Antibody Fv variants against an archaeal zinc-containing ferredoxin

The starting design is an antibody Fv that sits against a zinc-containing ferredoxin from Archaea, using loops from both VH and VL. All structures and effects described here come from computation, and none has been tested by experiment.

Target: MGIDPDFAKKRQKVGTHAGHDVWGPVEPPTKLGIHGTRVAVDFDICIADGACIEVCPVSVYEWLETPGHPTSNKKADPVRENDCICCLACETACPVQAIKVSPP

Starting design: VH: EVQLVQSGAEVKKPGASVKVSCKASGYDFTTRQIHWVRQAPGQGLEWIGGIVTIIGFGVYRRKFQGRVTMTADTSTSTVYMELSSLRSEDTAVYYCARRHAFRGLAVWGQGTLVTVSS VL: DVQVTQSPSSLSASVGDRVTITCRSSQSLLRRSGVQYLSWYLHKPGKAPQLLIYEASKRASGVPDRFSGSGSGTDFTLTISSLQPEDFATYYCMQHLYLPYTFGQGTKVEIK

Predicted structure:
Amino acid sequence: MGIDPDFAKKRQKVGTHAGHDVWGPVEPPTKLGIHGTRVAVDFDICIADGACIEVCPVSVYEWLETPGHPTSNKKADPVRENDCICCLACETACPVQAIKVSPP
Amino acid sequence: EVQLVQSGAEVKKPGASVKVSCKASGYDFTTRQIHWVRQAPGQGLEWIGGIVTIIGFGVYRRKFQGRVTMTADTSTSTVYMELSSLRSEDTAVYYCARRHAFRGLAVWGQGTLVTVSS
Amino acid sequence: DVQVTQSPSSLSASVGDRVTITCRSSQSLLRRSGVQYLSWYLHKPGKAPQLLIYEASKRASGVPDRFSGSGSGTDFTLTISSLQPEDFATYYCMQHLYLPYTFGQGTKVEIK
């Protein structure tokens, strides 16, 4: 129903983007995988709600254009996951549970 | 219309605490952050901290850490800022403001004068 | 902490003058997306601060065309192209990319 909290045990790292890992499978434009590890967003669940961006006090997320993806044409990309202060507001705010924050 | 309405002026003695309220209306209270900024007489604007209202999580400037607490009451859409161990240099107008991603502090309360005198 | 420094701290000007205020950040406020986390505020005694410019160069709703912002990364400028009587106020820049959020020390614009 939401991001698999055990994704790092089940998926393979298939690349990097903006300094964070991408967890497969990836078949653009319809399967984009999970982006980030410490702050992970399942791009195949994300609907571009934007709540995570608004509630984050340290600006972890930026919009990334994802044309052709079935759930939305942009995603909240966790480009500054290493600045996360682990408040978990983004997990609570995401209406589709696309986000998992893993404490260091 | 988005509004932030603050509680009235306060006069306190050194060593006391003050609790200022900021009632939000015109939007979904849990979708944004509320931040606090003060201006002491003759000084510029100073950021104190903010609260992520959906979970009640406060972030504070280091100089206020240990003296300031911010809380949120989602049932009344109200944020509170409590500043303890007051000193005369805490005399200031205290503002709450709603943060927007990318815009900064777009909506402001009217301000609350807090005077600390013996 | 990211330091934000304004110049000048005060200036005197006449109605109709072009006014320029600078703001320098100790760290870049520009992200790869092109977003810049620098905003400008107007503050008059007895009133709440008012957002003028966001993302370094975008005017907030209702802000007159005579206000413009420019600059990128670490160096930013607020320009008032033709000063009006209601523009005599103190102006602040603020960065909100890094905690703690920090304001410049302010620029007071006074009537000559």

Numbering is sequential along each chain, and binder residues are marked VH or VL. VH covers target I53 to P57, where a helix runs into a loop, and a mostly nonpolar patch of target I85, C87, A89, T92 and A93. VL meets target P57 to S59 and two charged target residues, E62 on a strand and R80 in a loop.

1. Problem: VH Q33 in CDR-H1 hydrogen-bonds to the backbone of target E54, V55 and C56, and VL S33 in CDR-L1 to target E62. What do VH Q33R and VL S33H do together? Solution: The design ranks far worse than the start, which is retained. No reliable pose emerges, so there are no new contacts to read. Either larger side chain could disturb a close polar fit.

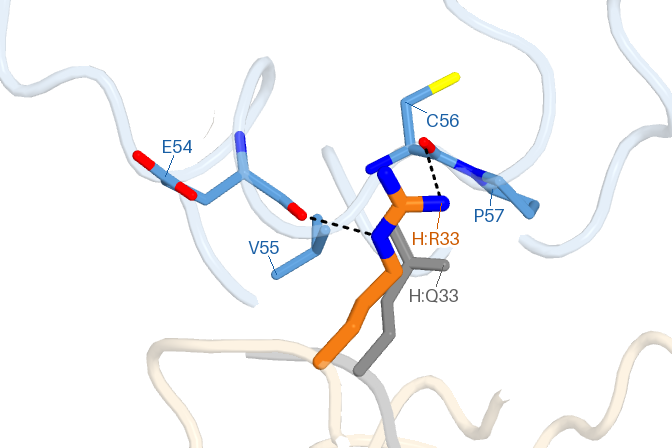
VH Q33R beside target E54, V55, C56 and P57, with the old side chain gray, the new one orange and target residues blue. Throughout, dashed lines are the polar contacts of just the one model drawn; some don't hold up in repeat predictions, and the text doesn't count them.

2. Problem: In CDR-L1, VL S33 touches only target E62, and VL V35 has no lasting contact. How does a design with VL S33Y and VL V35Y fare? Solution: Computed binding goes up, and both mutations are kept. VL Y33 hydrogen-bonds to target H17 and D77 and lies against E62, L64 and V79, while VL Y35 meets target E62. Broader coverage of these strands probably outweighs a lost salt bridge from VL R31 to target E62, though neither tyrosine can be credited alone.

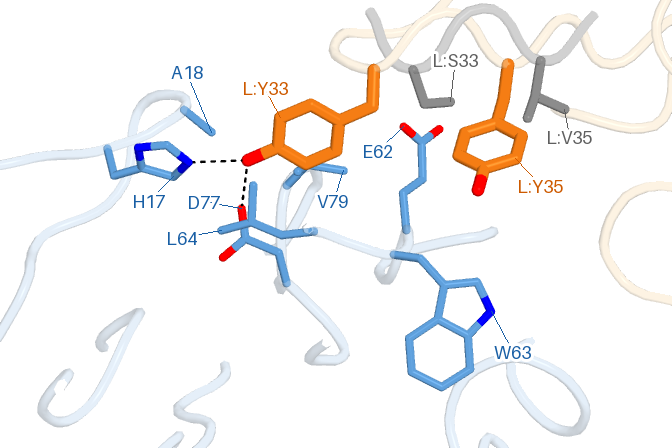
VL S33Y and VL V35Y among target H17, E62, L64, D77 and V79.

3. Problem: VH A101 in CDR-H3 rests on target I53 and E54, and its backbone hydrogen-bonds to the latter. What follows from VH A101P? Solution: This ranks far worse than the best design so far. Proline touches the same residues, but the hydrogen bond disappears and VH F102 loses target E62. The likely cause is proline's ring, which removes the backbone NH and restricts the loop's shape.

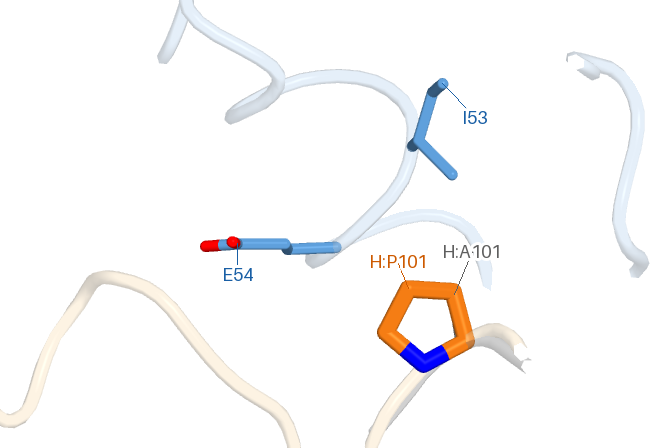
VH A101P next to target I53 and E54.

4. Problem: VH I55 in CDR-H2 contacts target C87, A89 and T92, while VL Y98 in CDR-L3 only grazes target R80. Where do VH I55M and VL Y98F leave the design? Solution: It ranks worse, and both are dropped. VH M55 exchanges target C87 for L88, and VL F98 stays at the fringe. The shifted packing may fit less well, but the two effects are not separated.

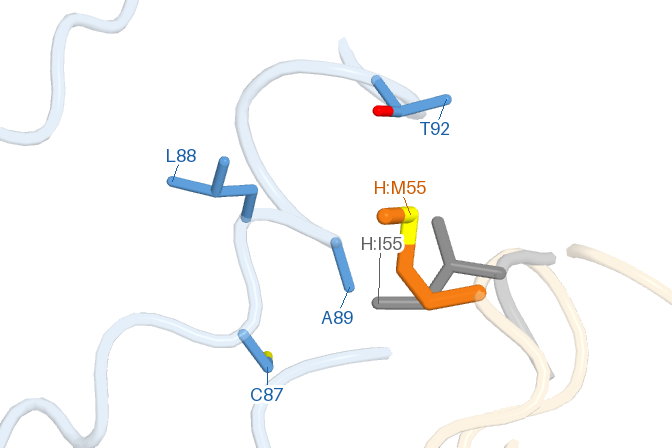
VH I55M with target C87, L88, A89 and T92.

5. Problem: In CDR-L3, VL L97 lies against target R80 and VL L99 against target V58. What happens with VL L97K and VL L99D? Solution: Computed binding goes down, so the leucines stay. Neither new residue holds a steady contact, and VH Q33 and VH I55 lose some packing, despite gains elsewhere. Charged side chains plausibly prefer water to the surfaces that leucine covers.

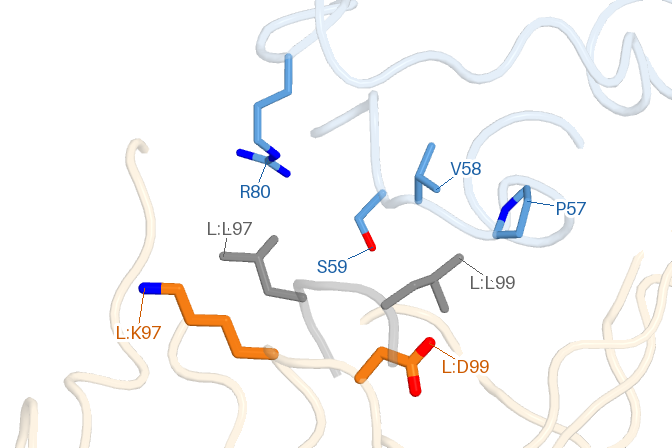
VL L97K and VL L99D near target P57, V58, S59 and R80.

6. Problem: VH V52 in CDR-H2 sits on target V55 and P57. VL Y37 in CDR-L1 touches target S59 and hydrogen-bonds to E62. What is the effect of VH V52G with VL Y37F? Solution: The pair ranks far worse and is set aside. The complex cannot be placed with confidence, so any reason is tentative. Glycine may leave a cavity and loosen its loop, and phenylalanine lacks the bonding hydroxyl.

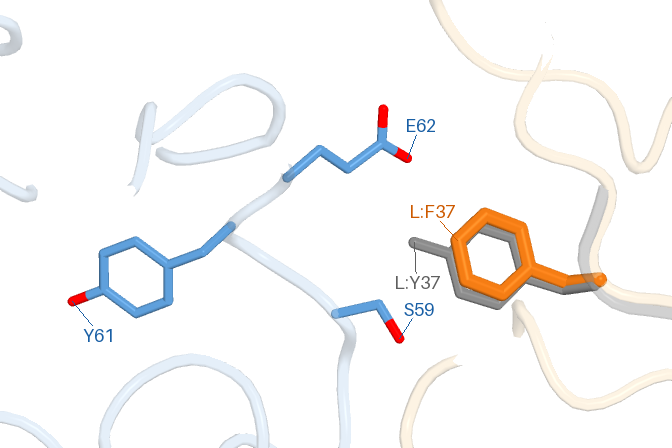
VL Y37F, laid onto the earlier design's pose, with target S59, Y61 and E62.

7. Problem: VL R32 in CDR-L1 touches target A18, and VL Y101 in CDR-L3 hydrogen-bonds to the backbone of target P57. How do VL R32E and VL Y101F compare? Solution: The design ranks better and becomes the best design so far. VL E32 reaches target V79 as well as A18. VL F101 loses the hydrogen bond and hardly meets target P57, which VH Q33 also leaves. Less positive charge near target R80 may help, but the contacts do not clearly explain the gain or assign it to either mutation.

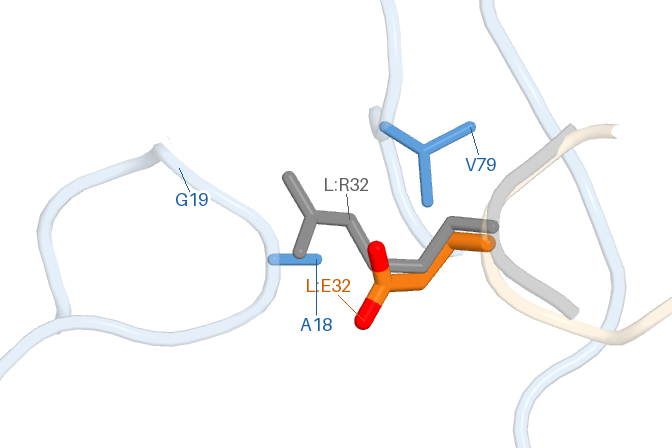
VL R32E beside target A18, G19 and V79.

8. Problem: VH F57 in CDR-H2 covers the target loop residues I85 and C87. What does VH F57M change? Solution: Computed binding is about the same, and phenylalanine stays. Methionine keeps only target C87, while nearby VH I54 gains target V55 and VH I55 loses target T92. A flexible nonpolar chain seems an adequate substitute for the ring.

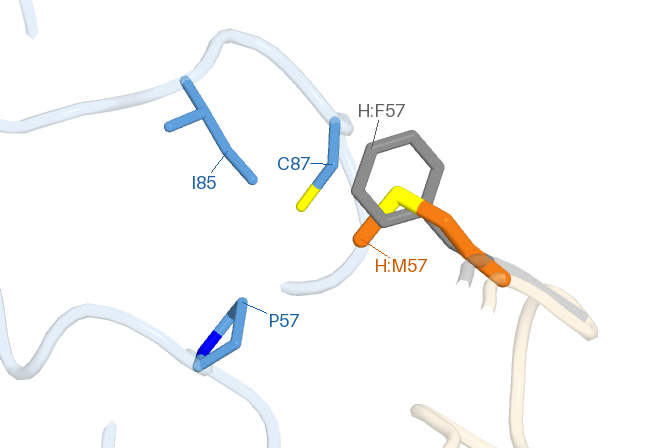
VH F57M with target P57, I85 and C87.

9. Problem: VH I55 spans target C87, A89 and T92, beside VH F57 on target I85 and C87. What if VH I55V accompanies VH F57M? Solution: The ranking hardly moves, and neither is adopted. VH V55 holds only target A89, but VH M57 reaches both target I85 and C87, and VH I54 adds target V55. These nonpolar neighbors appear able to share the patch in several ways.

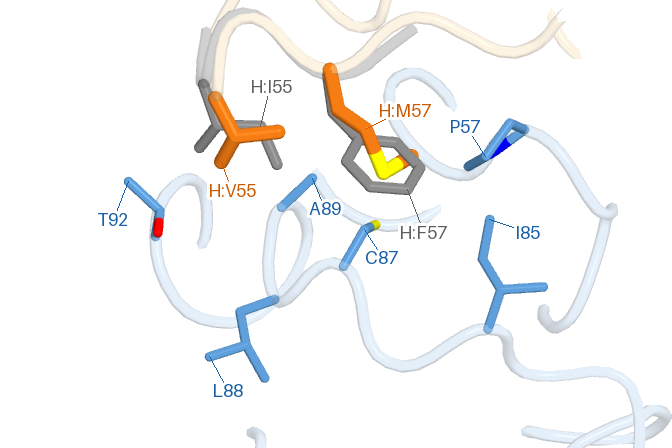
VH I55V and VH F57M facing target I85, C87, A89 and T92.

10. Problem: In CDR-H1, VH R32 forms a salt bridge with target E54, and VH Q33 bonds to the backbone of target E54 and C56. How does the design respond to VH R32Y and VH Q33M? Solution: It ranks about level with the best design so far, which stands. VH Y32 leans on target E54, VH M33 on target V55 and P57, and VH T31 gains target A51. Added packing may offset the lost polar bonds.

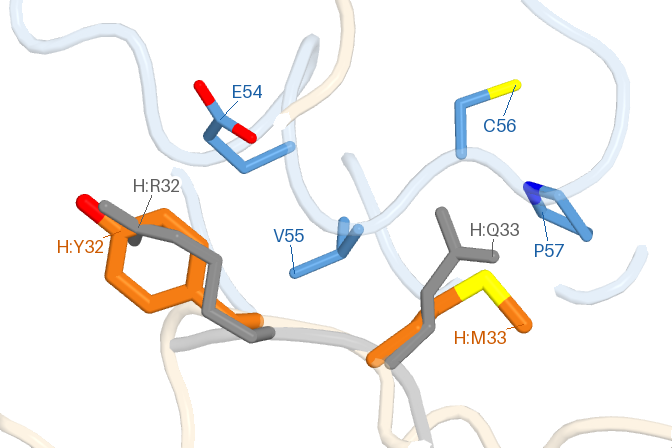
VH Q33M and VH R32Y along target E54, V55, C56 and P57.

11. Problem: Besides its backbone bonds, VH Q33 touches target V55, while VH I54 in CDR-H2 meets target T92 and A93 on a helix. What comes of VH Q33W and VH I54M? Solution: Computed binding goes down sharply, and the pair is discarded. VH M54 keeps the same partners. VH W33 covers target V55 and P57 but hydrogen-bonds only to the V55 backbone, while VH V52 loses target P57 and VH I55 loses target C87. The bulky indole may displace its neighbors, although methionine could contribute.

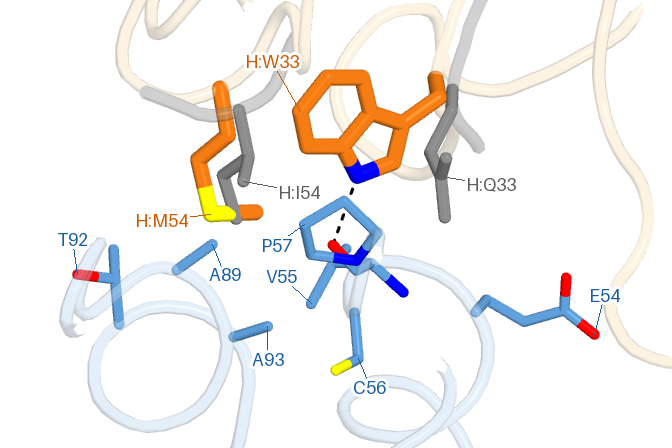
VH Q33W and VH I54M with target E54 to P57, T92 and A93.

12. Problem: VH R32 both touches target E54 and pairs with its charge. What does VH R32Y do alone? Solution: The rank is essentially unchanged, and arginine remains. Tyrosine keeps the contact without the salt bridge, and VH Q33 gains a bond to the backbone of target V55. The charge pair thus looks replaceable, perhaps because water competes for both partners.

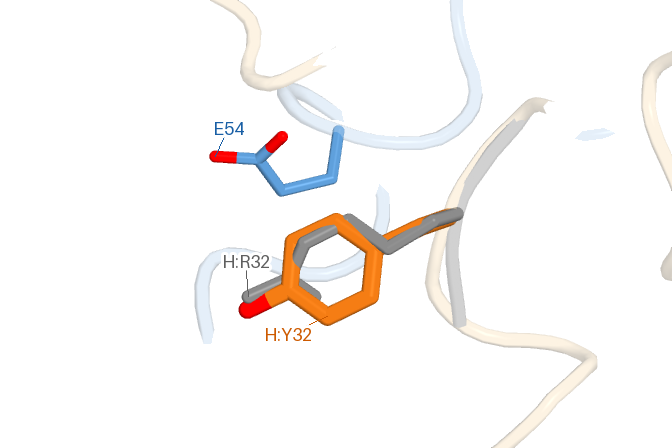
VH R32Y beside target E54.

13. Problem: VL R31 in CDR-L1 lies against target R80, another arginine. Which way does VL R31G move the design? Solution: Computed binding goes up, and the mutation is carried forward. Glycine itself scarcely reaches the target, but the VL E32 backbone now bonds to target E62, and VL Y33 rests on that glutamate. VL Y37 leaves target S59 and gains a hydrogen bond to R80. Removing repulsion between two positive charges probably lets the loop settle closer, perhaps aided by glycine's flexibility.

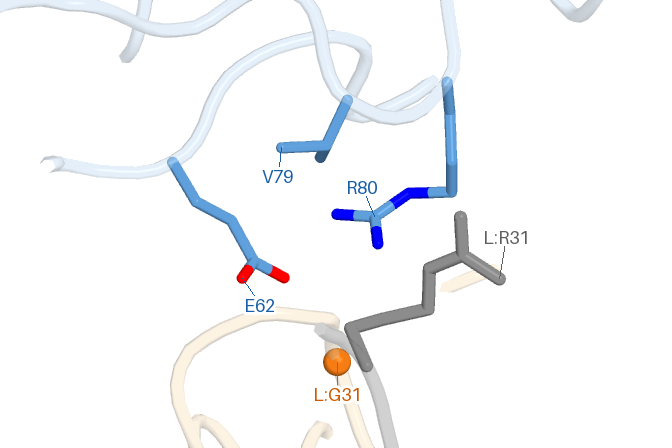
VL R31G near target E62, V79 and R80.

14. Problem: VH V52 contacts target V55 and P57, and VH A101 sits on target I53 and E54. What results from VH V52L with VH A101R? Solution: The design ranks worse and is not kept. VH L52 trades target V55 for C87, and VH R101 preserves alanine's contacts, including the backbone bond. VH F102 loses its packing with target E62, as does VL Y37 with target R80. Extra bulk at either position may nudge nearby loops away.

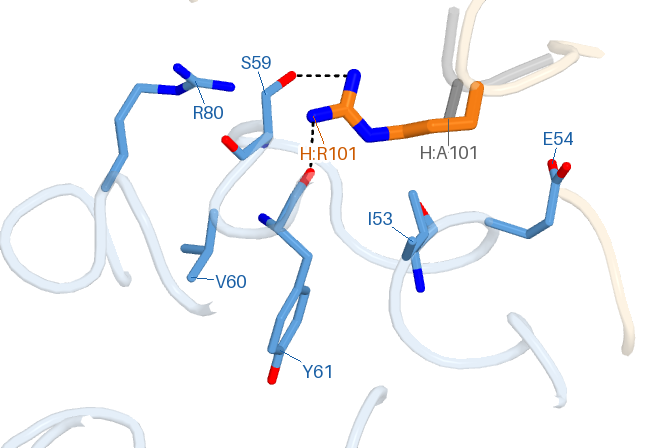
VH A101R among target I53, E54, S59, Y61 and R80.

15. Problem: With VH R32 on target E54 and VH V52 on target V55 and P57, how do VH R32Y and VH V52K fare? Solution: Computed binding goes down, leaving the best design so far in place. VH Y32 again lacks the salt bridge, and VH K52 adds target C87, but VH F57 loses target I85 and VL Y37 its packing with target R80. Since VH R32Y alone is neutral in design 12, lysine is the likelier cause, being long and charged in a nonpolar spot.

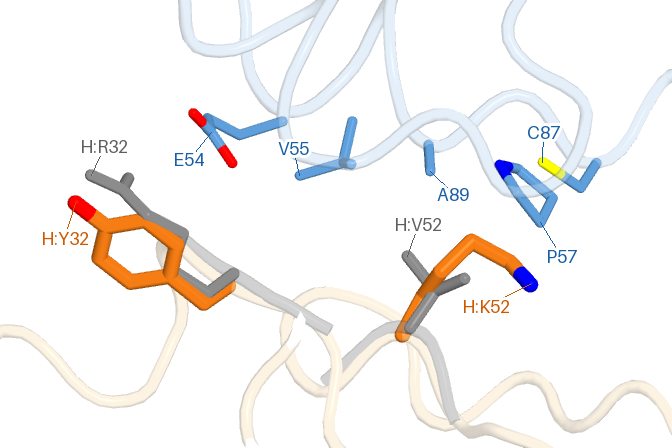
VH V52K and VH R32Y with target E54, V55, P57 and C87.

16. Problem: VL Y37 now touches and hydrogen-bonds to both target E62 and R80. What does VL Y37W bring? Solution: The two designs rank about equally, and tyrosine is retained. Tryptophan gives up both partners and lies on target S59. The contacts do not explain why this costs so little.

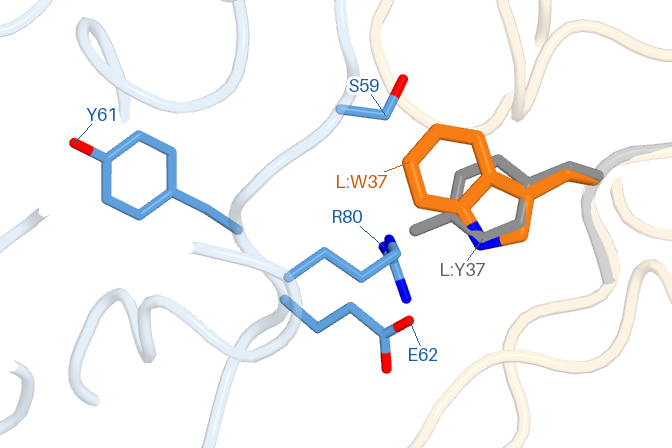
VL Y37W beside target S59, Y61, E62 and R80.

17. Problem: VL Y33 hydrogen-bonds to target H17 and D77 and spreads over E62, W63, L64 and V79. What is the effect of VL Y33L? Solution: Computed binding holds roughly steady, and the mutation is not taken up. Leucine keeps the backbone bond to target E62 and the packing with E62, L64 and V79. The side-chain hydrogen bonds vanish, and VL E32 loses target A18. Covering this surface seems to matter more than supplying a hydroxyl.

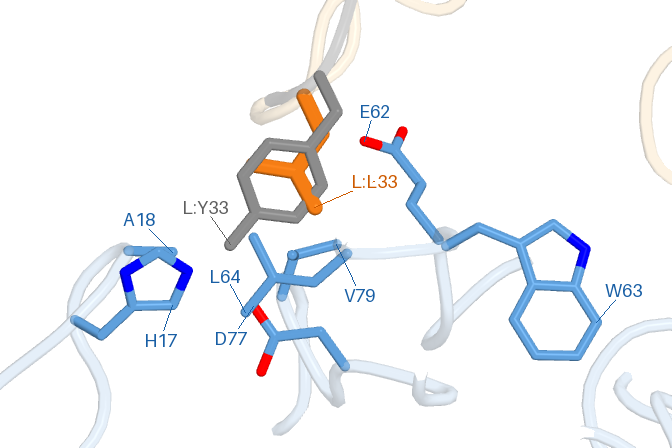
VL Y33L among target H17, E62, W63, L64, D77 and V79.

The best design overall is design 13, which carries VL R31G, R32E, S33Y, V35Y and Y101F with VH unchanged. It ranks far better than the start, and its interface is predicted with confidence.

Final design: VH: EVQLVQSGAEVKKPGASVKVSCKASGYDFTTRQIHWVRQAPGQGLEWIGGIVTIIGFGVYRRKFQGRVTMTADTSTSTVYMELSSLRSEDTAVYYCARRHAFRGLAVWGQGTLVTVSS VL: DVQVTQSPSSLSASVGDRVTITCRSSQSLLGEYGYQYLSWYLHKPGKAPQLLIYEASKRASGVPDRFSGSGSGTDFTLTISSLQPEDFATYYCMQHLYLPFTFGQGTKVEIK

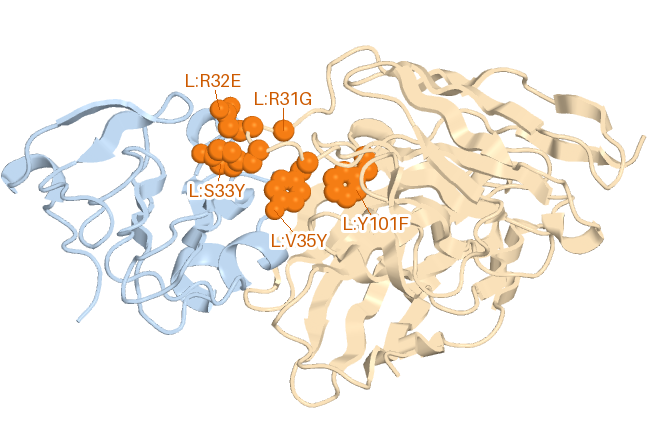
The whole final complex, with the target pale blue, the binder pale orange and side chains that differ from the start as orange spheres.

What, then, does this target want from a binder? Along target I53 to P57, the predictions favor a close fit: alanine with its free backbone NH at VH 101, valine at VH 52, and an unbranched, neutral glutamine or methionine at VH 33. Over target I85 to A93 they favor nonpolar side chains at VH 54, 55 and 57, with some freedom of shape. VH 32 accepts arginine or tyrosine.

Around target E62 and R80, the predictions favor a CDR-L1 whose backbone can approach E62, with glycine at VL 31, tyrosine or leucine at VL 33, and tyrosine or tryptophan at VL 37. VL E32, VL Y35 and VL F101 belong to favorable pairs, though their separate worth is unknown. Leucines at VL 97 and 99 cover target R80 and V58.

The clearest things to avoid, by these predictions, are proline at VH 101 and arginine at VL 31, beside target R80. Paired mutations also argue, less directly, against arginine or tryptophan at VH 33, against glycine, leucine or lysine at VH 52, and against charges in place of the CDR-L3 leucines.